The target is an acyl-CoA thioesterase from an Actinomycetota bacterium: MVVVPVYRRFSDLDPLGHVNNVVYHDYLQEARVVQMNDIGSIVNAEFAQIVVKQEIHHIKPLSYSREPIMIEVSLTSLTRATYTLAYRVFDETGELVAEATSQLAVVDPSSGRPIRIPEVIAERLKGPA

The starting design is a 92-residue minibinder: GGDAKMPGRPSKNEKIERALAKYYNVATDSSVSAAKKKKARKKLRKKAKEYKKSEEKEELRRAIKWFLRFAKKKGAKEAVKFIKKLLKEVDQ

The two are predicted to dock like this:
Amino acid sequence: MVVVPVYRRFSDLDPLGHVNNVVYHDYLQEARVVQMNDIGSIVNAEFAQIVVKQEIHHIKPLSYSREPIMIEVSLTSLTRATYTLAYRVFDETGELVAEATSQLAVVDPSSGRPIRIPEVIAERLKGPA
Amino acid sequence: GGDAKMPGRPSKNEKIERALAKYYNVATDSSVSAAKKKKARKKLRKKAKEYKKSEEKEELRRAIKWFLRFAKKKGAKEAVKFIKKLLKEVDQ
């Protein structure tokens, strides 16, 4: 499990002053990019990930704050060529505002074909906790 | 869908909050050795010292205080202890 700070923008808000639900997908993507930078530096960016499925359960509205939200990212399953991440999204006060999952397929960037995740990379996906 | 960088965000941002989160992730991992935890504390202290020397000292204080609230709420006692020490060092 890793925690990633993500910043909101004023333009993320809907007319009710809440972060637009669609924007949550961008926050999850930023959290994955930060996590994958750690994995990519280990792997030397020889593979790509494609989001196959993403589901978000909204619990409480998010308002604007200059303080970042905190996104907890955990590996929940790992197969030969896919993995699933779980997310817990916390506002600046530490309140849980959303939970989510992503299923990603690992592919060869030149061909787009699925590839087997090397075991050393699978260990790195588990992260520090 | 591949992952892509969001338009309009800074392309490279070494905010202290990211360094705090990296330390926290190591400090709260029970599978990580004491040596790796010590190394993570040293890395975070070095980053804080670099930020203190810049004209962004108040942003550094604000980021540490914000992250301390998060770490306290999660009950991360060892991380809280070190982050409190770091805050005192920034105030010197």
């Amino acid at each position: 499990m890793v925690v990633v700070p993500v910043y909101r923008r004023f333009s993320d808000l809907d007319p009710l002053g809440h972060v637009n639900n669609v924007v949550y997908h961008d926050y999850l993507q930023e959290a994955r990019v930060v996590q994958m930078n750690d994995i990519g530096s280990i792997v030397n960016a020889e593979f790509a990930q494609i989001v196959v499925k993403q589901e978000i359960h909204h619990i409480k509205p998010l308002s604007y704050s200059r303080e970042p939200i905190m996104i907890e990212v955990s590996l929940t399953s790992l197969t030969r060529a896919t993995y699933t991440l779980a997310y817990r999204v916390f506002d600046e006060t530490g309140e849980l505002v959303a939970e989510a999952t992503s299923q990603l397929a690992v592919v060869d960037p030149s061909s787009g074909r699925p590839i087997r995740i090397p075991e050393v990379i699978a260990e790195r996906l588990k992260g520090p906790a | 869908g591949g992952d892509a960088k969001m338009p309009g965000r800074p392309s490279k941002n070494e905010k202290i909050e990211r360094a705090l989160a990296k330390y926290y992730n190591v400090a709260t991992d029970s599978s990580v050795s004491a040596a790796k935890k010590k190394k993570a504390r040293k890395k975070l202290r070095k980053k804080a010292k670099e930020y203190k020397k810049s004209e962004e000292k108040e942003e550094l204080r604000r980021a540490i205080k914000w992250f301390l609230r998060f770490a306290k709420k999660k009950g991360a006692k060892e991380a809280v202890k070190f982050i409190k020490k770091l805050l005192k060092e920034v105030d010197q």

The site centres on target strand residues V2, V3, P5, M70 and F90, a nonpolar surface bordered by loops and charged side chains. The binder's first helix lies against target V2, V3, P5 and Y7. Its third helix gathers W66, F67 and F70 around target M70, while K73 and K74 reach toward target E72 and the loop around target G94.

All structures and binding outcomes here are computed rather than measured, so they may be mistaken. Each mutant is made from the incumbent, the best design so far, and compared with it. Residues belong to the binder unless marked as the target's.

Q: W66, in the third helix, rests on target E67, P68 and M70. Does W66F strengthen or weaken the complex?

A: It strengthens the predicted complex and becomes the incumbent. F66 keeps those contacts and adds target E92, though E17 leaves target P5. The smaller ring may fit this surface more comfortably.

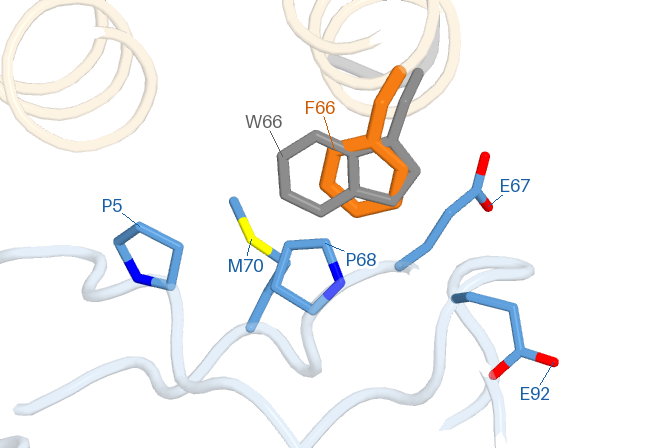
W66F beside target E67, P68, M70 and E92, with the old side chain gray, the new one orange and target residues blue. Here and below, any dashes link polar atoms that lie close in one sampled model; some don't hold up in repeat predictions, and the text doesn't count them.

Q: V26, in the first helix, has no lasting contact with the target. Could V26L cost the binder some grip?

A: No, the predicted grip stays about as before, and the incumbent stands. L26 makes no lasting contact either, which may explain why. Elsewhere, R18 loses a salt bridge to target D38 without evident cost.

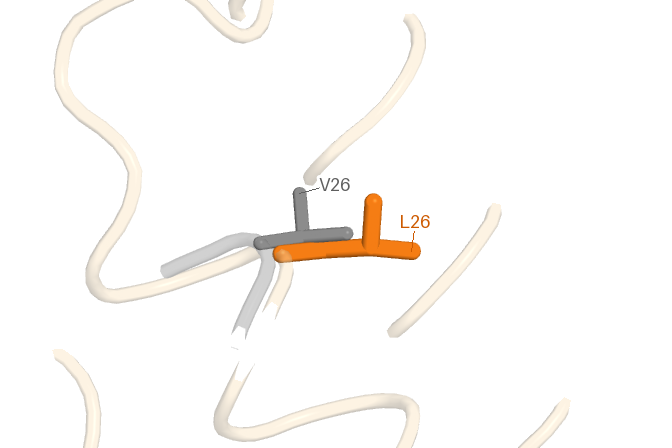
V26L, with no target residue near enough to draw.

Q: Loop residue S31 grazes target P128 and A129. K74 pairs with target E72, rests on target F90 and sits near the like charge of target R88. Is the S31G, K74M mutant better, worse or the same for binding?

A: About the same in the prediction, so neither is kept. G31 brushes target A129, and M74 retains only target F90. Losing an attraction and a repulsion together may even out.

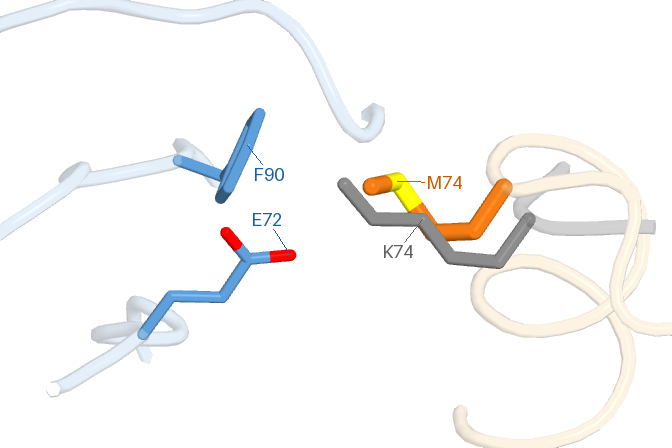
K74M beside target E72 and F90.

Q: R18, in the first helix, pairs with target D38, loop residue D29 skims target P128, and F70 covers target V3 and M70. Do R18W, D29W and F70L together strengthen or weaken the complex?

A: They are predicted to weaken it greatly and are dropped. The binder has no reliable placement, leaving no new contacts to read. Added bulk, a lost charge pair or a lost ring could each contribute.

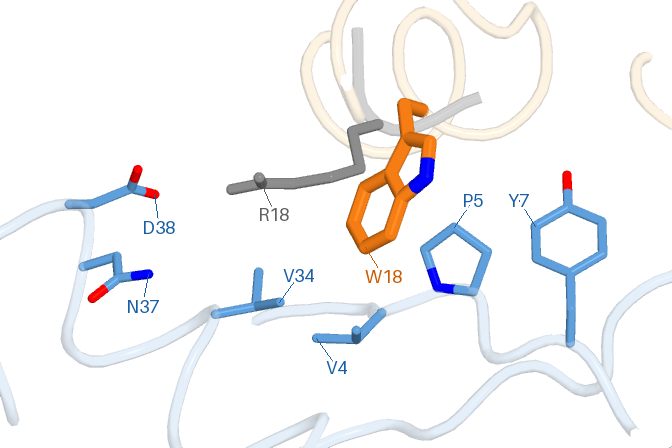
R18W with target P5, Y7, V34 and D38.

Q: A21, in the first helix, sits against target P5. Could A21I cost the binder some grip?

A: Yes, the predicted grip loosens drastically, and alanine stays. No trustworthy bound arrangement emerges. The helix probably approaches the target's proline too closely to accommodate a larger, branched side chain.

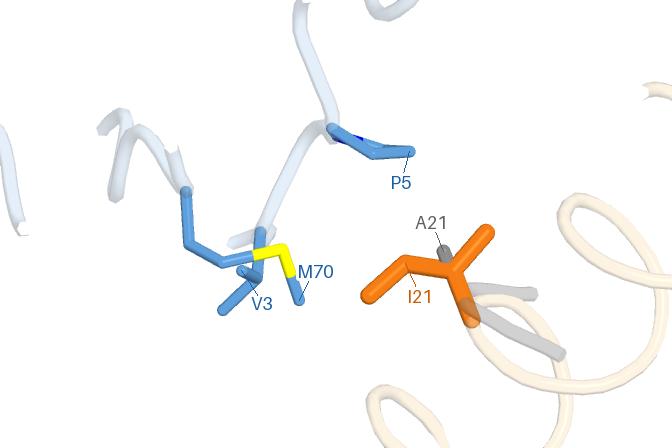
A21I with target V3, P5 and M70.

Q: E17, in the first helix, hydrogen-bonds to target Y7 and leans on target Y7 and P68. F70 covers target V3 and M70. Is the E17Y, F70H mutant better, worse or the same?

A: Computed binding is about the same, and the incumbent remains. Y17 meets target P5 and P68, while H70 meets target M70 and F90. D3 gains target Q29 and L104, but E14 nears the like-charged target E30, R18 loses target D38 and K74 leaves target F90. Gains and losses may cancel.

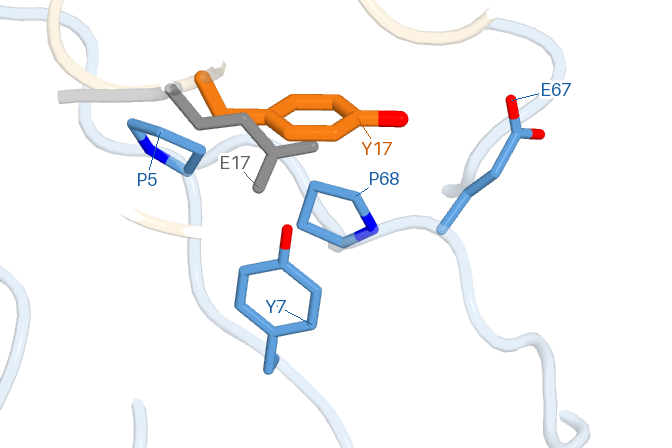
E17Y among target P5, Y7, E67 and P68.

Q: In the first helix, E14 touches target Y7, while N25 touches target V2 and hydrogen-bonds to the backbone of target V3. K73 lies on target G94. Do E14D, N25S and K73L strengthen or weaken the complex?

A: They weaken the modelled complex and are discarded. S25 preserves the asparagine's contacts, but D14 loses target Y7 and L73 moves to target T93. The binder shifts, with F66 leaving target E92 and F70 trading target V3 for target F90. Shorter side chains may seat it less well, though no single substitution can be blamed.

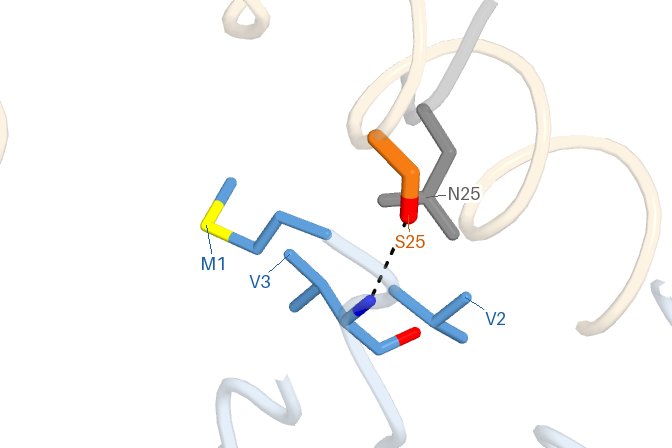
N25S beside target M1, V2 and V3.

Q: E14 touches target Y7, A21 touches target P5, and F66 spans target E67, P68, M70 and E92. Could E14F, A21N and F66I cost some grip?

A: Yes, the grip is expected to loosen, so none is retained. The binder repositions, with F14 on target V34, N21 hydrogen-bonded to the backbone of target V3, and I66 reaching only target P68 and M70. Crowding at 21 or reduced coverage at 66 may outweigh new contacts made by R62, F67 and F70.

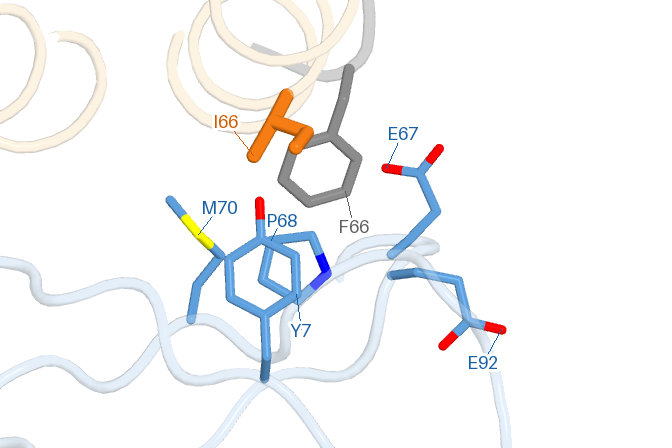
F66I with target E67, P68, M70 and E92.

Q: In the loops, P10 has no persistent target contact and D29 skims target P128. Is the P10R, D29N mutant better, worse or the same?

A: Better, by prediction, and it becomes the incumbent. R10 forms a salt bridge with target E30, while N29 still only skims target P128. The new charge pair is a plausible cause, but the substitutions are not tested apart.

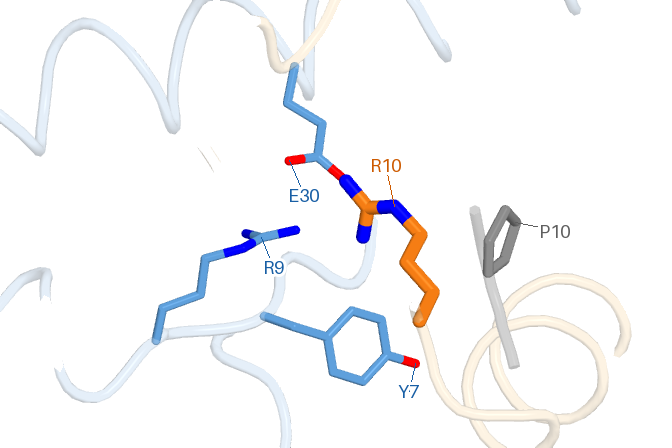
P10R near target Y7, R9 and E30, with the old binder overlaid on the new pose.

Q: N13, in the first helix, lightly brushes target Y7. Does N13E strengthen or weaken the complex?

A: It strengthens the computed complex and is carried forward. E13 just reaches target R66. The binder shifts, R69 gains a hydrogen bond to the backbone of target E92, and E17 stops leaning on target Y7. Attraction between the glutamate and the target's arginine may encourage this seating.

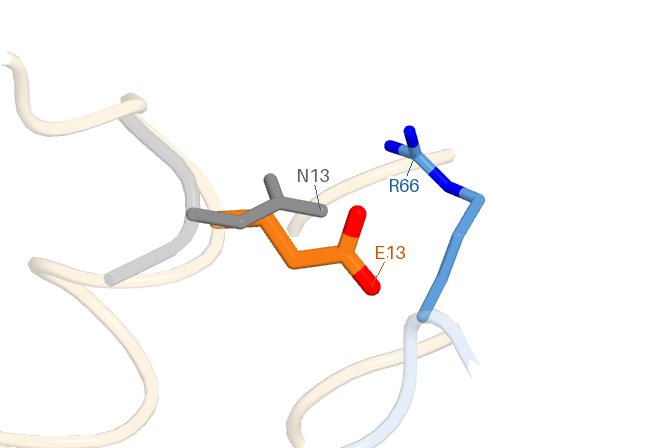
N13E beside target R66.

Q: K74 forms a salt bridge with target E72 and rests on target F90. Could K74Y cost the binder some grip?

A: Yes, the modelled grip loosens sharply, and lysine stays. Y74 keeps target F90 and hydrogen-bonds to the backbone of target G94, but its salt bridge is gone, as are the links from R69 to target E92 and K73 to target E95. Since the earlier methionine mutant tolerates losing that bridge, the likelier problem is a rigid ring disturbing its neighbours.

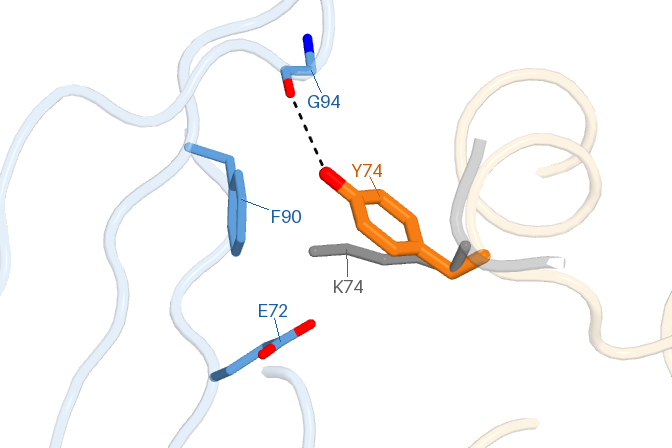
K74Y among target E72, F90 and G94.

Q: V26 still lacks a regular partner on the target. Is V26L better, worse or the same in this incumbent?

A: Predicted binding is about the same, so valine remains. Leucine finds no regular partner either, and its extra carbon seems to add little.

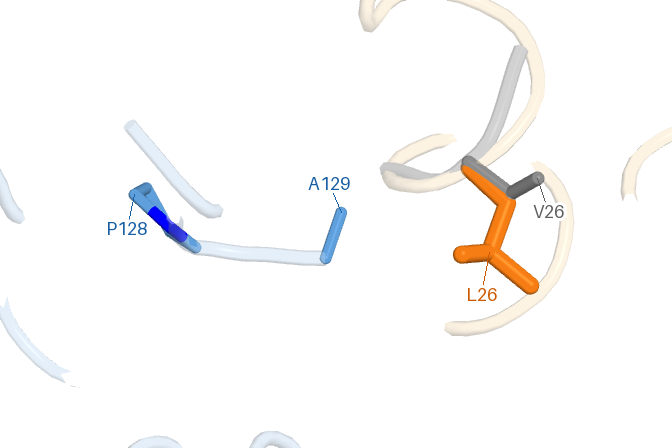
V26L with target P128 and A129.

Q: E14 lies against target Y7. Does E14Y strengthen or weaken the complex?

A: It weakens the predicted complex and is set aside. Y14 still touches target Y7, but R18 loses a salt bridge to target E30, R69 loses its bond to target E92, and R10 nears the like-charged target R66. The ring may unsettle the surrounding polar contacts.

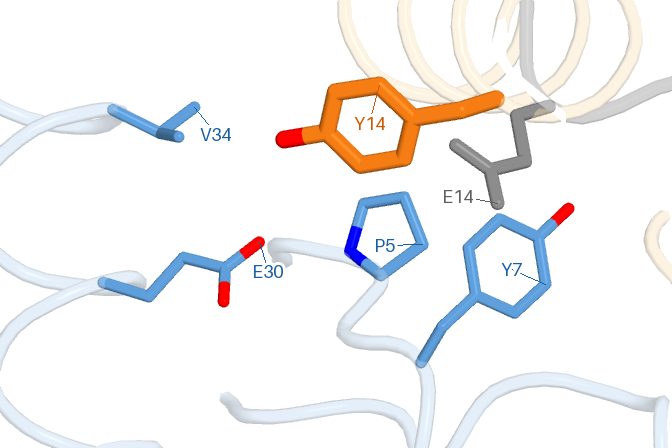
E14Y among target P5, Y7, E30 and V34.

Q: Loop residue A4 has no lasting target contact, E17 hydrogen-bonds to target Y7 and touches target P68, and R18 pairs with target E30. Could A4K, E17T and R18H cost some grip?

A: No, the predicted grip tightens, making this the incumbent. K4 forms a salt bridge with target D26. T17 keeps the bond to target Y7, both T17 and H18 settle on target P5, and K73 gains a hydrogen bond to the backbone of target T93. The charge pair and closer packing around the proline may both help, but their shares cannot be separated.

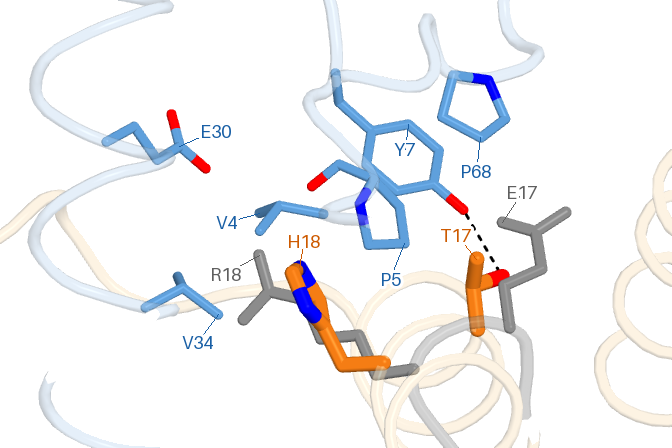
E17T and R18H with target P5, Y7, E30 and P68.

Q: V26 holds no steady contact in the new incumbent either. Is V26L now better, worse or the same?

A: About the same, as computed, and it is not adopted. L26 only grazes target P128, probably too lightly to matter.

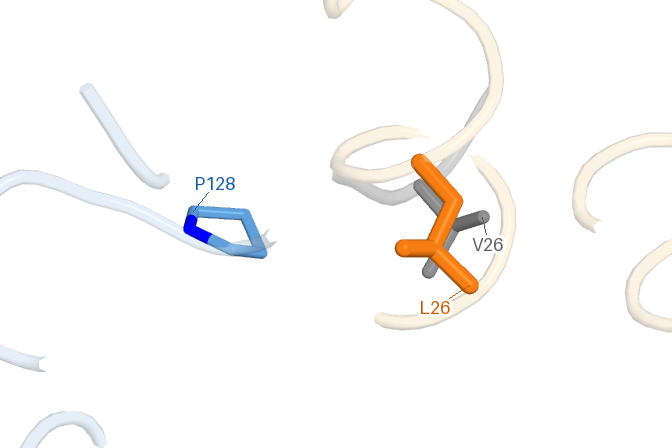
V26L beside target P128.

Q: N25 and K73 hydrogen-bond to the backbones of target V3 and T93, and touch target V2 and G94, respectively. Do N25L and K73A strengthen or weaken the complex?

A: They weaken the modelled complex severely and are rejected. L25 retains only its contact with target V2, and A73 has no stable partner. Neither new side chain can form a hydrogen bond, which probably explains the loss, though either position could dominate.

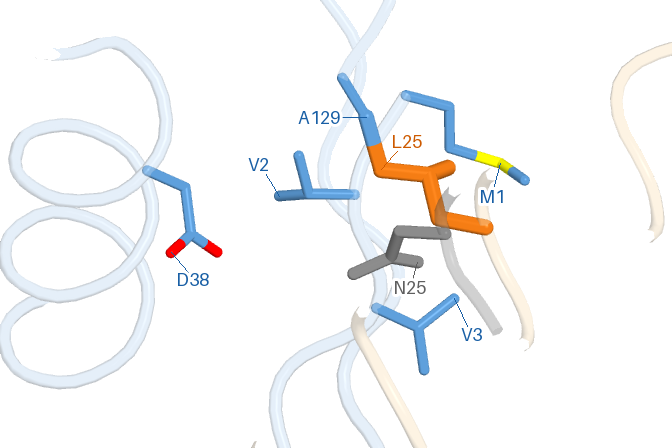
N25L with target M1, V2 and V3.

Q: E14 touches target Y7, and K74 pairs with target E72. Could E14I and K74M cost the binder some grip?

A: No, the expected grip is roughly unchanged, and the incumbent holds. I14 keeps target Y7, M74 lies on target F90 and G94, and K73 loses its bond to target T93. Nonpolar packing may offset the missing polar contacts.

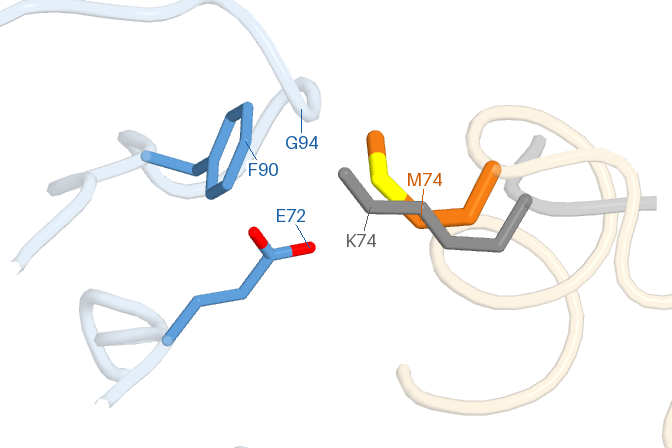
K74M beside target E72, F90 and G94.

Q: K5, in the opening loop, makes no consistent target contact. Is K5T better, worse or the same?

A: About the same in predicted binding, so lysine stays. T5 also fails to engage the target, suggesting that this position contributes little.

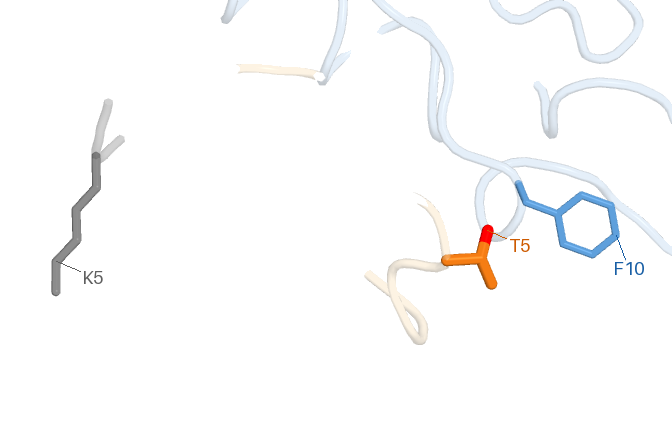
K5T near target F10, with the old binder overlaid on the new pose.

Q: Loop residue D3 and helix residue V26 have no firm target contacts, while K74 pairs with target E72. Do D3S, V26L and K74M strengthen or weaken the complex?

A: They do neither appreciably in the prediction, and none is kept. S3 stays unengaged, L26 rests on target P128, M74 rests on target F90, and K73 loses its bond to target T93. Again, added packing may balance lost polar interactions.

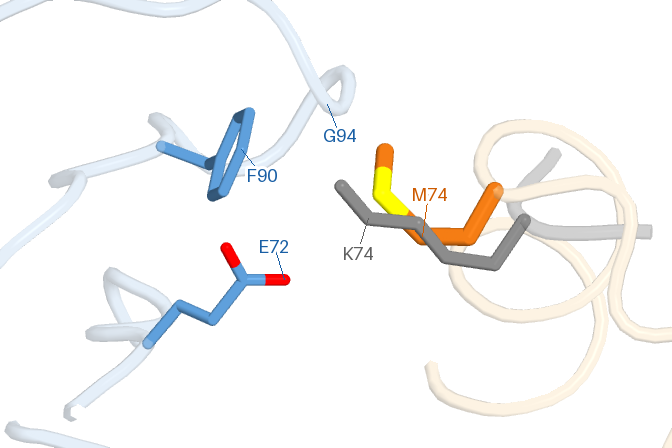
K74M with target E72, F90 and G94.

The best design overall carries A4K, P10R, N13E, E17T, R18H, D29N and W66F. It is predicted to bind far better than the start, with a confidently modelled interface. Its sequence is: GGDKKMPGRRSKEEKITHALAKYYNVATNSSVSAAKKKKARKKLRKKAKEYKKSEEKEELRRAIKFFLRFAKKKGAKEAVKFIKKLLKEVDQ

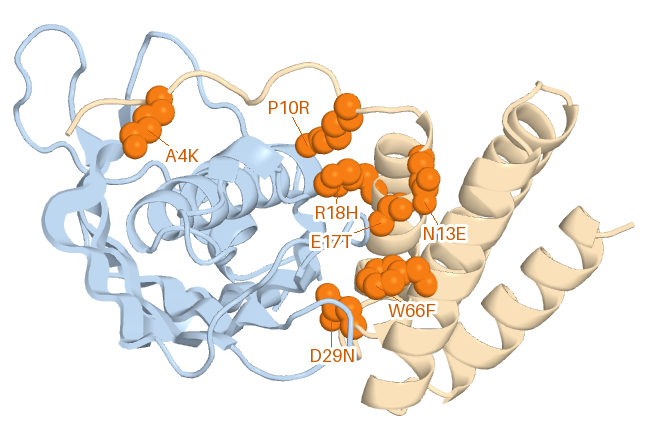
The whole final complex, with the target pale blue, the binder pale orange and side chains that differ from the start as orange spheres.

The predictions favor a closely fitted nonpolar centre. F66, F67 and F70 surround target M70, with phenylalanine preferred to tryptophan at 66, and Y24 covers target V3. T17, H18 and A21 gather around target P5, where a small side chain at 21 appears especially important.

Around that centre, they favor side chains that can hydrogen-bond: T17 to target Y7, and N25, R69 and K73 to the backbones of target V3, E92 and T93. At the rim they favor complementary charges. In the final model, K4 pairs with target D26, E13 with target R66, R69 with target E67 and K74 with target E72, although flexible methionine appears tolerable at 74. R10 arrives with an improvement, but its salt bridge is absent from the final interface.

The predictions argue against isoleucine at 21, tyrosine at 14 or 74, and removing the hydrogen-bonding groups at 25 and 73 together. They also disfavor combining tryptophans at 18 and 29 with leucine at 70. The substitutions tried at 5 and 26, which scarcely reach the target, bring no computed gain.